Improving a minibinder against a Pontibacter MarR family protein

Target, the MarR family protein (possibly one domain of it): MTLDEQKKALIERIGIFHEKMGLQPVAGRILGLMYVADRPALTFDEIREELSISKSATSTALNLLIETGPVEYITFPGDRKRYFRLKTSNWRDALTKRIDNIINFKVLLKEVLECRTDKTSEFNTCLGEFVDFLDFLQEELPNLLDKWEKSRVK

Starting binder, 70 residues in three helices: HKLSAKELAKKYEKLFEQFFKVWKDLSEENLDKFAELIRKTKDPEVKEIFGDLAFLLFILNEIKKKKESQ

Here is the predicted structure of the unmutated complex.
Amino acid sequence: MTLDEQKKALIERIGIFHEKMGLQPVAGRILGLMYVADRPALTFDEIREELSISKSATSTALNLLIETGPVEYITFPGDRKRYFRLKTSNWRDALTKRIDNIINFKVLLKEVLECRTDKTSEFNTCLGEFVDFLDFLQEELPNLLDKWEKSRVK
Amino acid sequence: HKLSAKELAKKYEKLFEQFFKVWKDLSEENLDKFAELIRKTKDPEVKEIFGDLAFLLFILNEIKKKKESQ
């Protein structure tokens, strides 16, 4: 598998950003690769070769990503290779699950808003706007997904 | 140990403030500060949620930078 230079740079930046948030450096770059790759799943060797990392480092990072949640192992009929992919089968499912998690956190965000004093009224305004956006998104998401699915069924 | 809403607001005030700073002023500097606060966050559930938000904002900033370089 070959990626153009722009995709390789993006993989590295994604990896560095995850590393800044505390993710193991190799694991962050594997996530970066999975976000930019043109294929829904990659083999162990494709991951190792594209990132130019050792077998042990690849295995350790993949195990971490599987155990902590974002990656899953799959196989295909008639193919002996093991494939790895983001747990959601496409970026839309991944986005939907992230939005659902944020929406489920909305109740706690509303309680945070109610508990804060007006010491940082700008903060309260921003938090309120974000909660309002999540309320709107929760109401509209089923309709948006229905419209999207109907446009693809043709 | 679950945090009450009051405890959450106080404990993660800096994290919420930095998130909204990035939300209003999308830049690599503000994203880096947000990522650092997330790295220091011990609660796995809070870390996951803010990490997801930070990555979304990171992607938006990469799109912004691409447009500015054209």

The binder's first helix lay on a largely hydrophobic target surface running from L108 to F130. Its second helix met target F17, K20, M21 and G22, and its third reached target R98, I102 and F105. All structures and binding outcomes here were predicted by computation, not measured in an assay. Each step changed the current lead, the best design so far, and was compared with it.

1. The first step made A5I, F19S and D32F. Binder A5 had touched target E111, F19 had rested on target F130, and D32 had formed a salt bridge with target K20. The bottom line was poorer predicted binding, and the starting design remained the lead. The variant could not be placed reliably on the target. Losing an aromatic contact or a charge pair may have hurt, but the effects could not be separated.

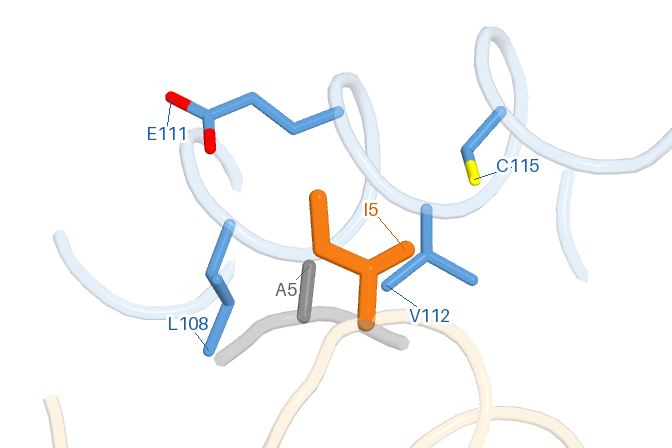
A5I near target L108, E111, V112 and C115, with the old side chain gray, the new one orange and target residues blue. Throughout, dashed lines are the polar contacts of just the one model drawn; a bond that most other predictions lack is treated as absent in the text.

2. Next came E17Q and K65N. Binder E17 had leaned on target F123, while K65 had sat near the like charge of target R13. Against the target, the pair made for an essentially unchanged binder in the prediction, and was not kept. Neither amide made a lasting contact, suggesting that both the contact and the repulsion had mattered little.

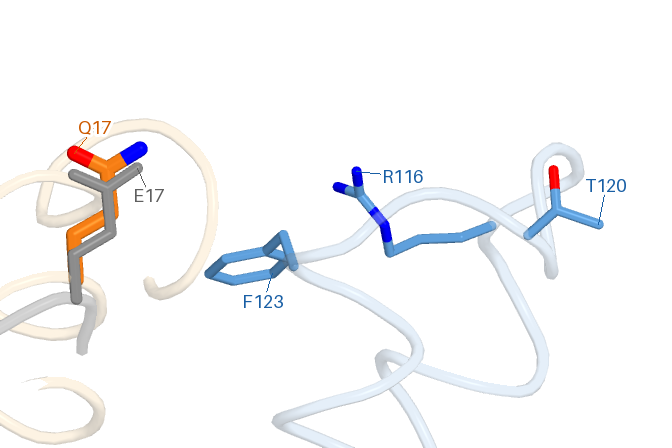
E17Q near target R116, T120 and F123.

3. F20Y was paired with A35E. Binder F20 had nestled among target F123, C126, L127 and F130, and A35 had lain against target F17 and K20. The pair was a predicted loss for binding and was dropped. No dependable binding arrangement emerged. Both changes put polar groups against largely nonpolar surfaces, so either could have been responsible.

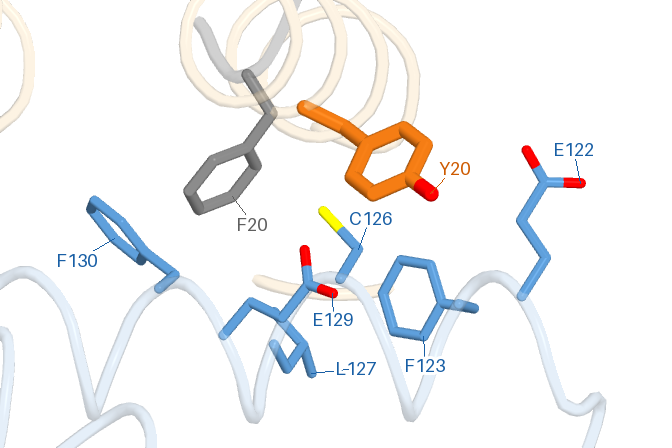
F20Y beside target F123, C126, L127 and F130.

4. A35M and R39Y both altered the second helix, where A35 had touched target F17 and K20, and R39 had lain along target K20, M21 and G22. Adding them was expected to make binding weaker, and the lead stood. The binder's placement was again uncertain. A longer side chain at 35 or a rigid ring at 39 may have fitted poorly here.

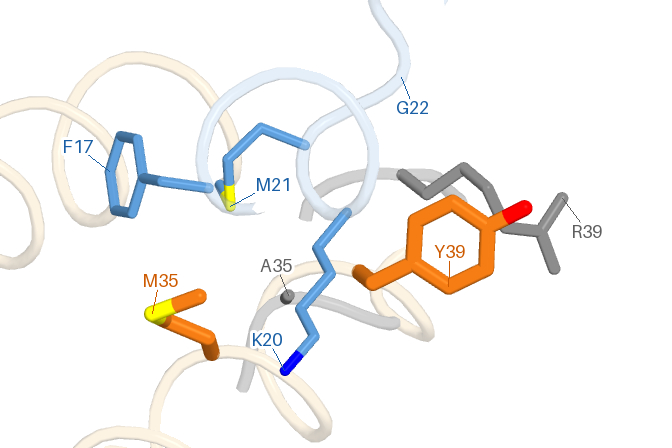
A35M and R39Y facing target F17, K20, M21 and G22.

5. This step combined L31M and D52M. Binder L31 had contacted target F17, and D52 had formed a salt bridge with target R98. The bottom line was predicted binding about unaffected, so neither was retained. The binder shifted, with M31 making no stable contact and M52 lying against target R98, N101 and I102. The salt bridge appeared replaceable, perhaps offset by the broader packing.

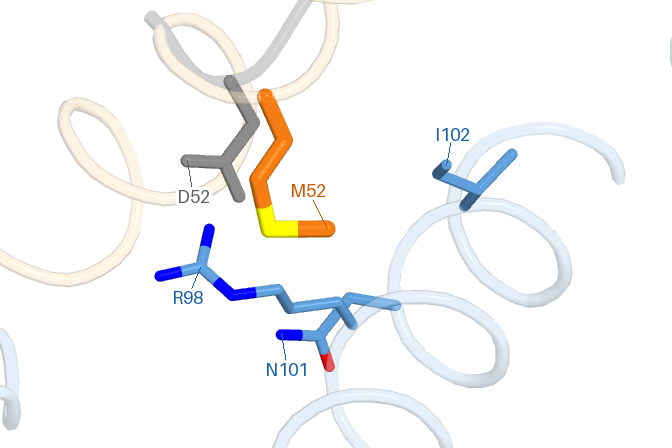
D52M beside target R98, N101 and I102.

6. F19M and D52N replaced the ring that touched target F130 and the acid paired with target R98. Against the target, they made for a better predicted binder, which became the current lead. M19 reached target F105 as well as F130, while N52 hydrogen-bonded to target R98 and N101 and touched I102. The binder also shifted, letting its E28 pair with target K20 and its R39 bond to the backbone of target E19. Methionine's flexibility and an amide's ability to both donate and accept hydrogen bonds may each have helped.

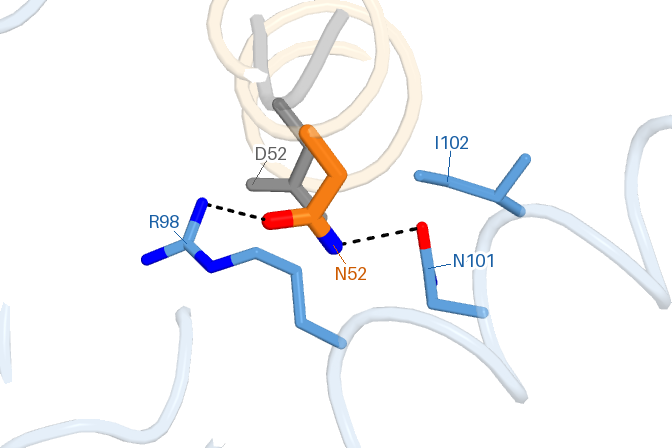
D52N beside target R98, N101 and I102.

7. L8I, R39K and F55S were tried together. Binder L8 had only grazed target F105 and L108. R39 had hydrogen-bonded with target E19, G22 and Q24, and F55 had rested on target F17, M21 and R98. The trio was a large predicted loss for binding and was discarded. With no trustworthy model of the complex, the cause was unclear, though giving up both the arginine and the ring was a plausible one.

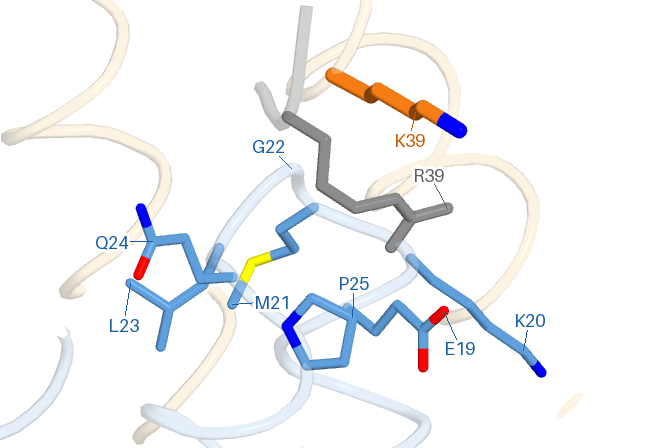
R39K along target residues E19 to P25.

8. A9Y was combined with F20Y. Binder A9 had made no consistent contact, while F20 had touched target F123, L127 and F130. Adding the two tyrosines was expected to make binding much tighter, and both entered the current lead. Y9 lay on target V112 and hydrogen-bonded to target R116. Y20 settled against target E122, F123, C126 and L127, and binder M19 now reached target L109 and L127. Tyrosine probably suited these spots where nonpolar surface meets charged residues. The result also cast suspicion on A35E in step 3, although the lead had changed since then.

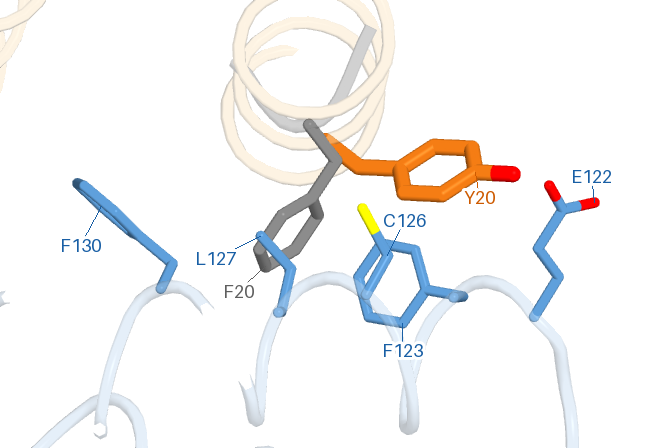
F20Y among target E122, F123, C126, L127 and F130.

9. This step made A35M, R39K and N52D. Binder A35 had touched target K20, R39 had bonded along target E19 to Q24, and N52 had bonded to target R98 and N101. The bottom line was much poorer predicted binding, and the lead was unchanged. M35 touched target F17, K20 and M21, and D52 restored the salt bridge to target R98. K39, however, merely lay against target M21 and G22. The hydrogen bonds lost there may have outweighed the new contacts.

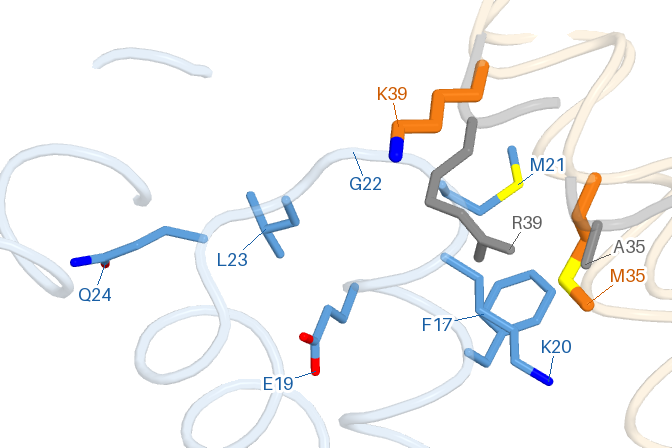
R39K and A35M near target F17, K20, M21, G22 and Q24.

10. Y20N and F55N exchanged two rings for small amides. Binder Y20 had covered target E122, F123, C126 and L127, and F55 had covered target F17, M21 and R98. Against the target, the pair made for a far worse predicted binder and was set aside. N20 kept most of its neighbors and bonded to the backbone of target F123, but N55 retained only target M21. Small polar side chains probably buried too little of these hydrophobic patches.

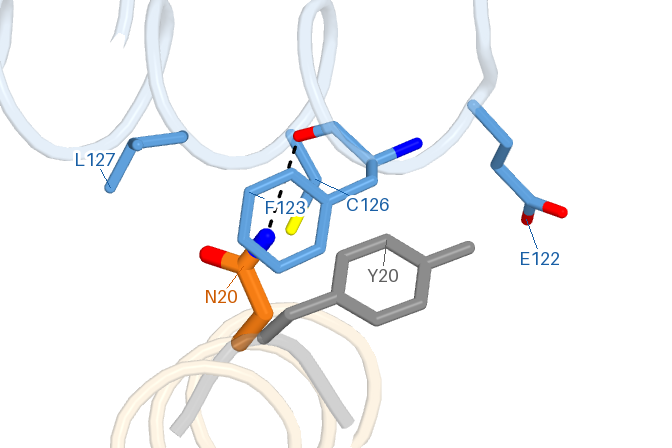
Y20N beside target E122, F123, C126 and L127.

11. R39M came with A54K. Binder R39 had bonded to the target's G22 to Q24 loop and nearby E19, while A54 had touched target M21. The pair was a predicted loss for binding and was not kept. K54 found the backbone of target K20, but M39 touched only target P25. Methionine lacks arginine's hydrogen-bonding tip, which likely loosened the hold on the loop.

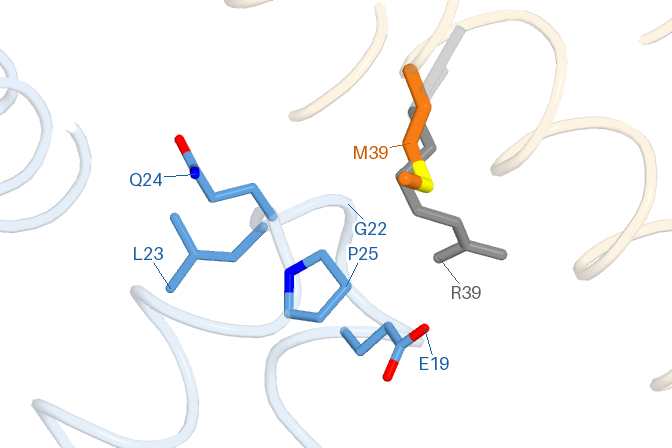
R39M near target E19, G22, L23, Q24 and P25.

12. M19L, I38F and L56W were made together. Binder M19 had contacted target F105, L109 and L127, I38 had touched target G22, and L56 had touched target I102. Adding these changes was expected to make binding weaker, so the lead stood. F38 gained target M21 and W56 gained target L95 and R98. L19 traded target L109 and L127 for F130, and binder R39 lost its backbone bond to target G22. The larger rings may have disturbed their neighbors, or branched leucine may have fitted less well than methionine.

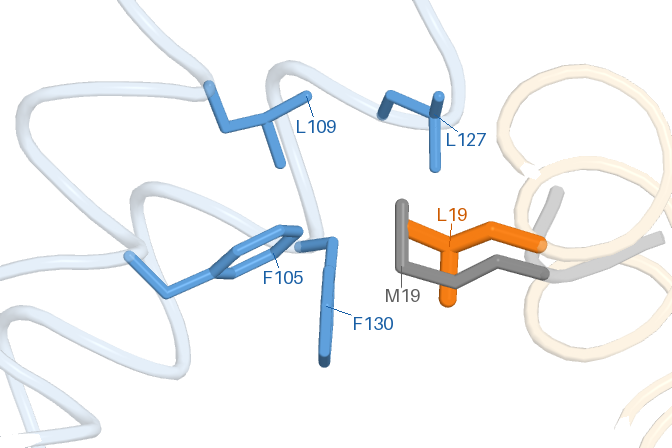
M19L among target F105, L109, L127 and F130.

13. Y9L was paired with R39K. Binder Y9 had engaged target V112 and R116, and R39 had bonded to target E19, G22 and Q24. The bottom line was much poorer predicted binding, and both were dropped. L9 still touched target V112 but could not bond to R116, while K39 again only rested on target M21 and G22. Keeping hydrophobic character at 9 and positive charge at 39 seemed insufficient without the hydrogen bonds.

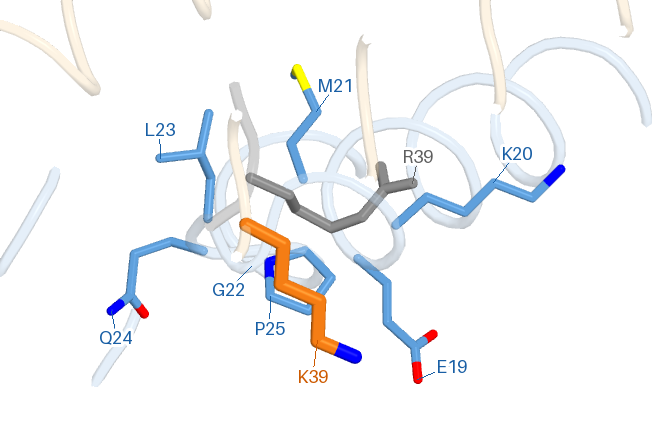
R39K along target residues E19 to P25.

14. This step made L8M, E28V and L57T. Binder L8 had touched target L108, E28 had paired with target K20, and L57 had rested on target F130. Against the target, the trio made for a far worse predicted binder and was discarded. M8 kept its contact, but V28 and T57 had no stable partners. Those losses were the likelier cause, and both β-branched residues may also have weakened their helices.

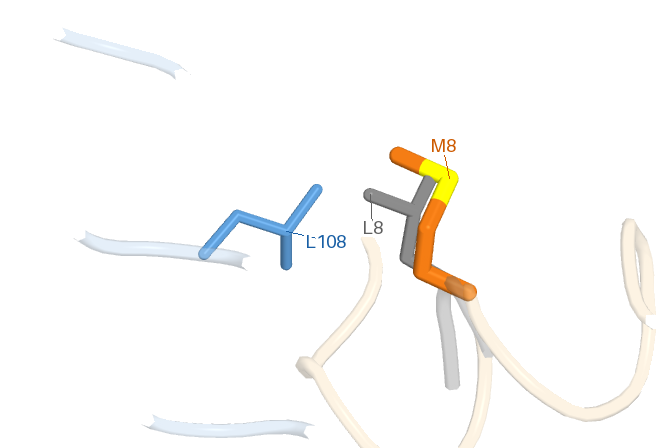
L8M beside target L108.

15. N52S and F55Y altered the third helix. Binder N52 had bonded to target R98 and N101 and touched I102, while F55 had lain on target F17, M21 and R98. The pair was roughly binding-neutral in the prediction and was not carried forward. S52 kept the hydrogen bonds, though not the packing, and Y55 kept the same neighbors. Preserving a polar group at 52 and a ring at 55 was apparently enough.

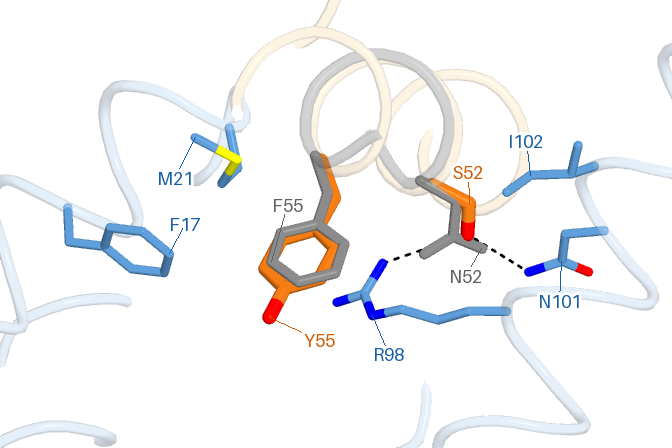
N52S and F55Y near target F17, M21, R98, N101 and I102.

16. L8F, D32N and F58I came next. Binder L8 had touched target L108, D32 had only brushed target K20, and F58 had contacted target F17, K20 and M21. Adding the three was expected to make binding tighter, and they joined the current lead. F8 stayed on target L108, N32 made no lasting contact, and I58 kept only target K20. Binder R39 gained a bond to the backbone of target L23. The smaller residue at 58 may have let the binder settle, but the contacts did not clearly explain the gain.

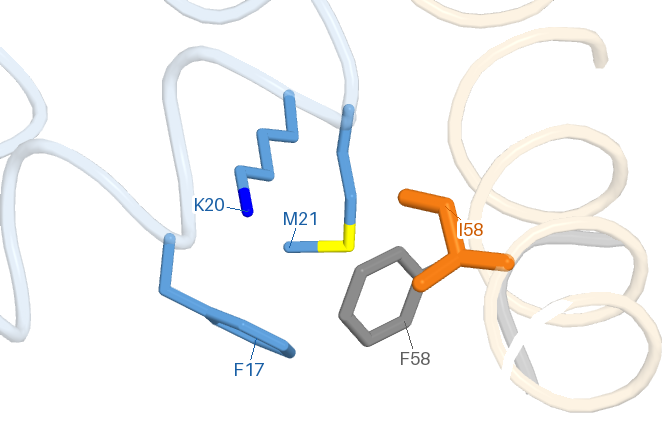
F58I near target F17, K20 and M21.

17. Y20F was combined with A35M. Binder Y20 had hydrogen-bonded to target E122 while lying on F123, C126 and L127, and A35 had touched target K20. The bottom line was much poorer predicted binding, and the lead stood. F20 regained target F130 but lost E122, and M35 found no stable partner. The missing hydroxyl probably mattered, although A35M had also accompanied losses in steps 4 and 9.

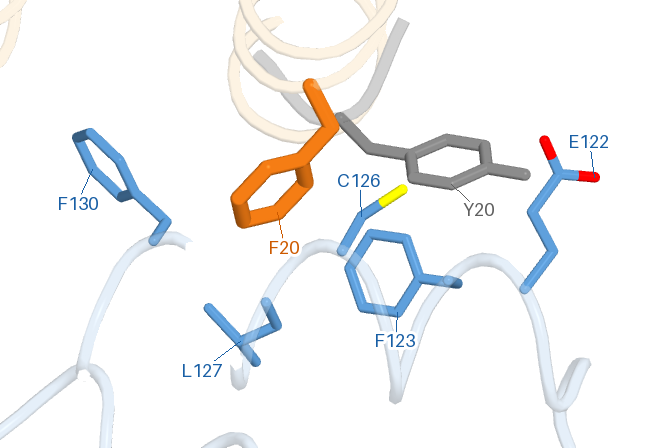
Y20F among target E122, F123, C126, L127 and F130.

The best design overall came from step 16 and carried L8F, A9Y, F19M, F20Y, D32N, D52N and F58I. It was predicted to bind far better than the start, with a confidently modelled interface.

Final binder: HKLSAKEFYKKYEKLFEQMYKVWKDLSEENLNKFAELIRKTKDPEVKEIFGNLAFLLIILNEIKKKKESQ

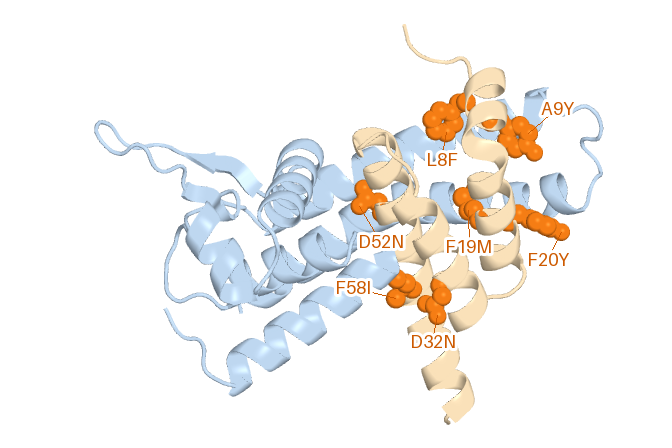
The whole final complex, with the target pale blue, the binder pale orange and side chains that differ from the start as orange spheres.

Because changes always came in groups, the preference at any single position remained an inference. On the first helix, the predictions favored hydrophobic packing edged with hydrogen bonds: tyrosine at 9 for target V112 and R116, tyrosine at 20 for target E122, F123 and L127, and methionine at 19 between target F105 and F130. Binder F16 and W23, never varied, extended this surface.

On the second helix, they favored a small residue at 35 and arginine at 39, bonded along target E19 to Q24. On the third, they favored an aromatic ring at 55 for target F17 and M21, leucine at 57 for target F130, and a neutral hydrogen-bonding residue at 52 for target R98 and N101, where a salt bridge seemed unnecessary.

The predictions argued against enlarging binder A35, replacing R39 even with lysine, stripping the hydroxyls from Y9 and Y20, or putting small polar residues at 19, 20, 55 or 57.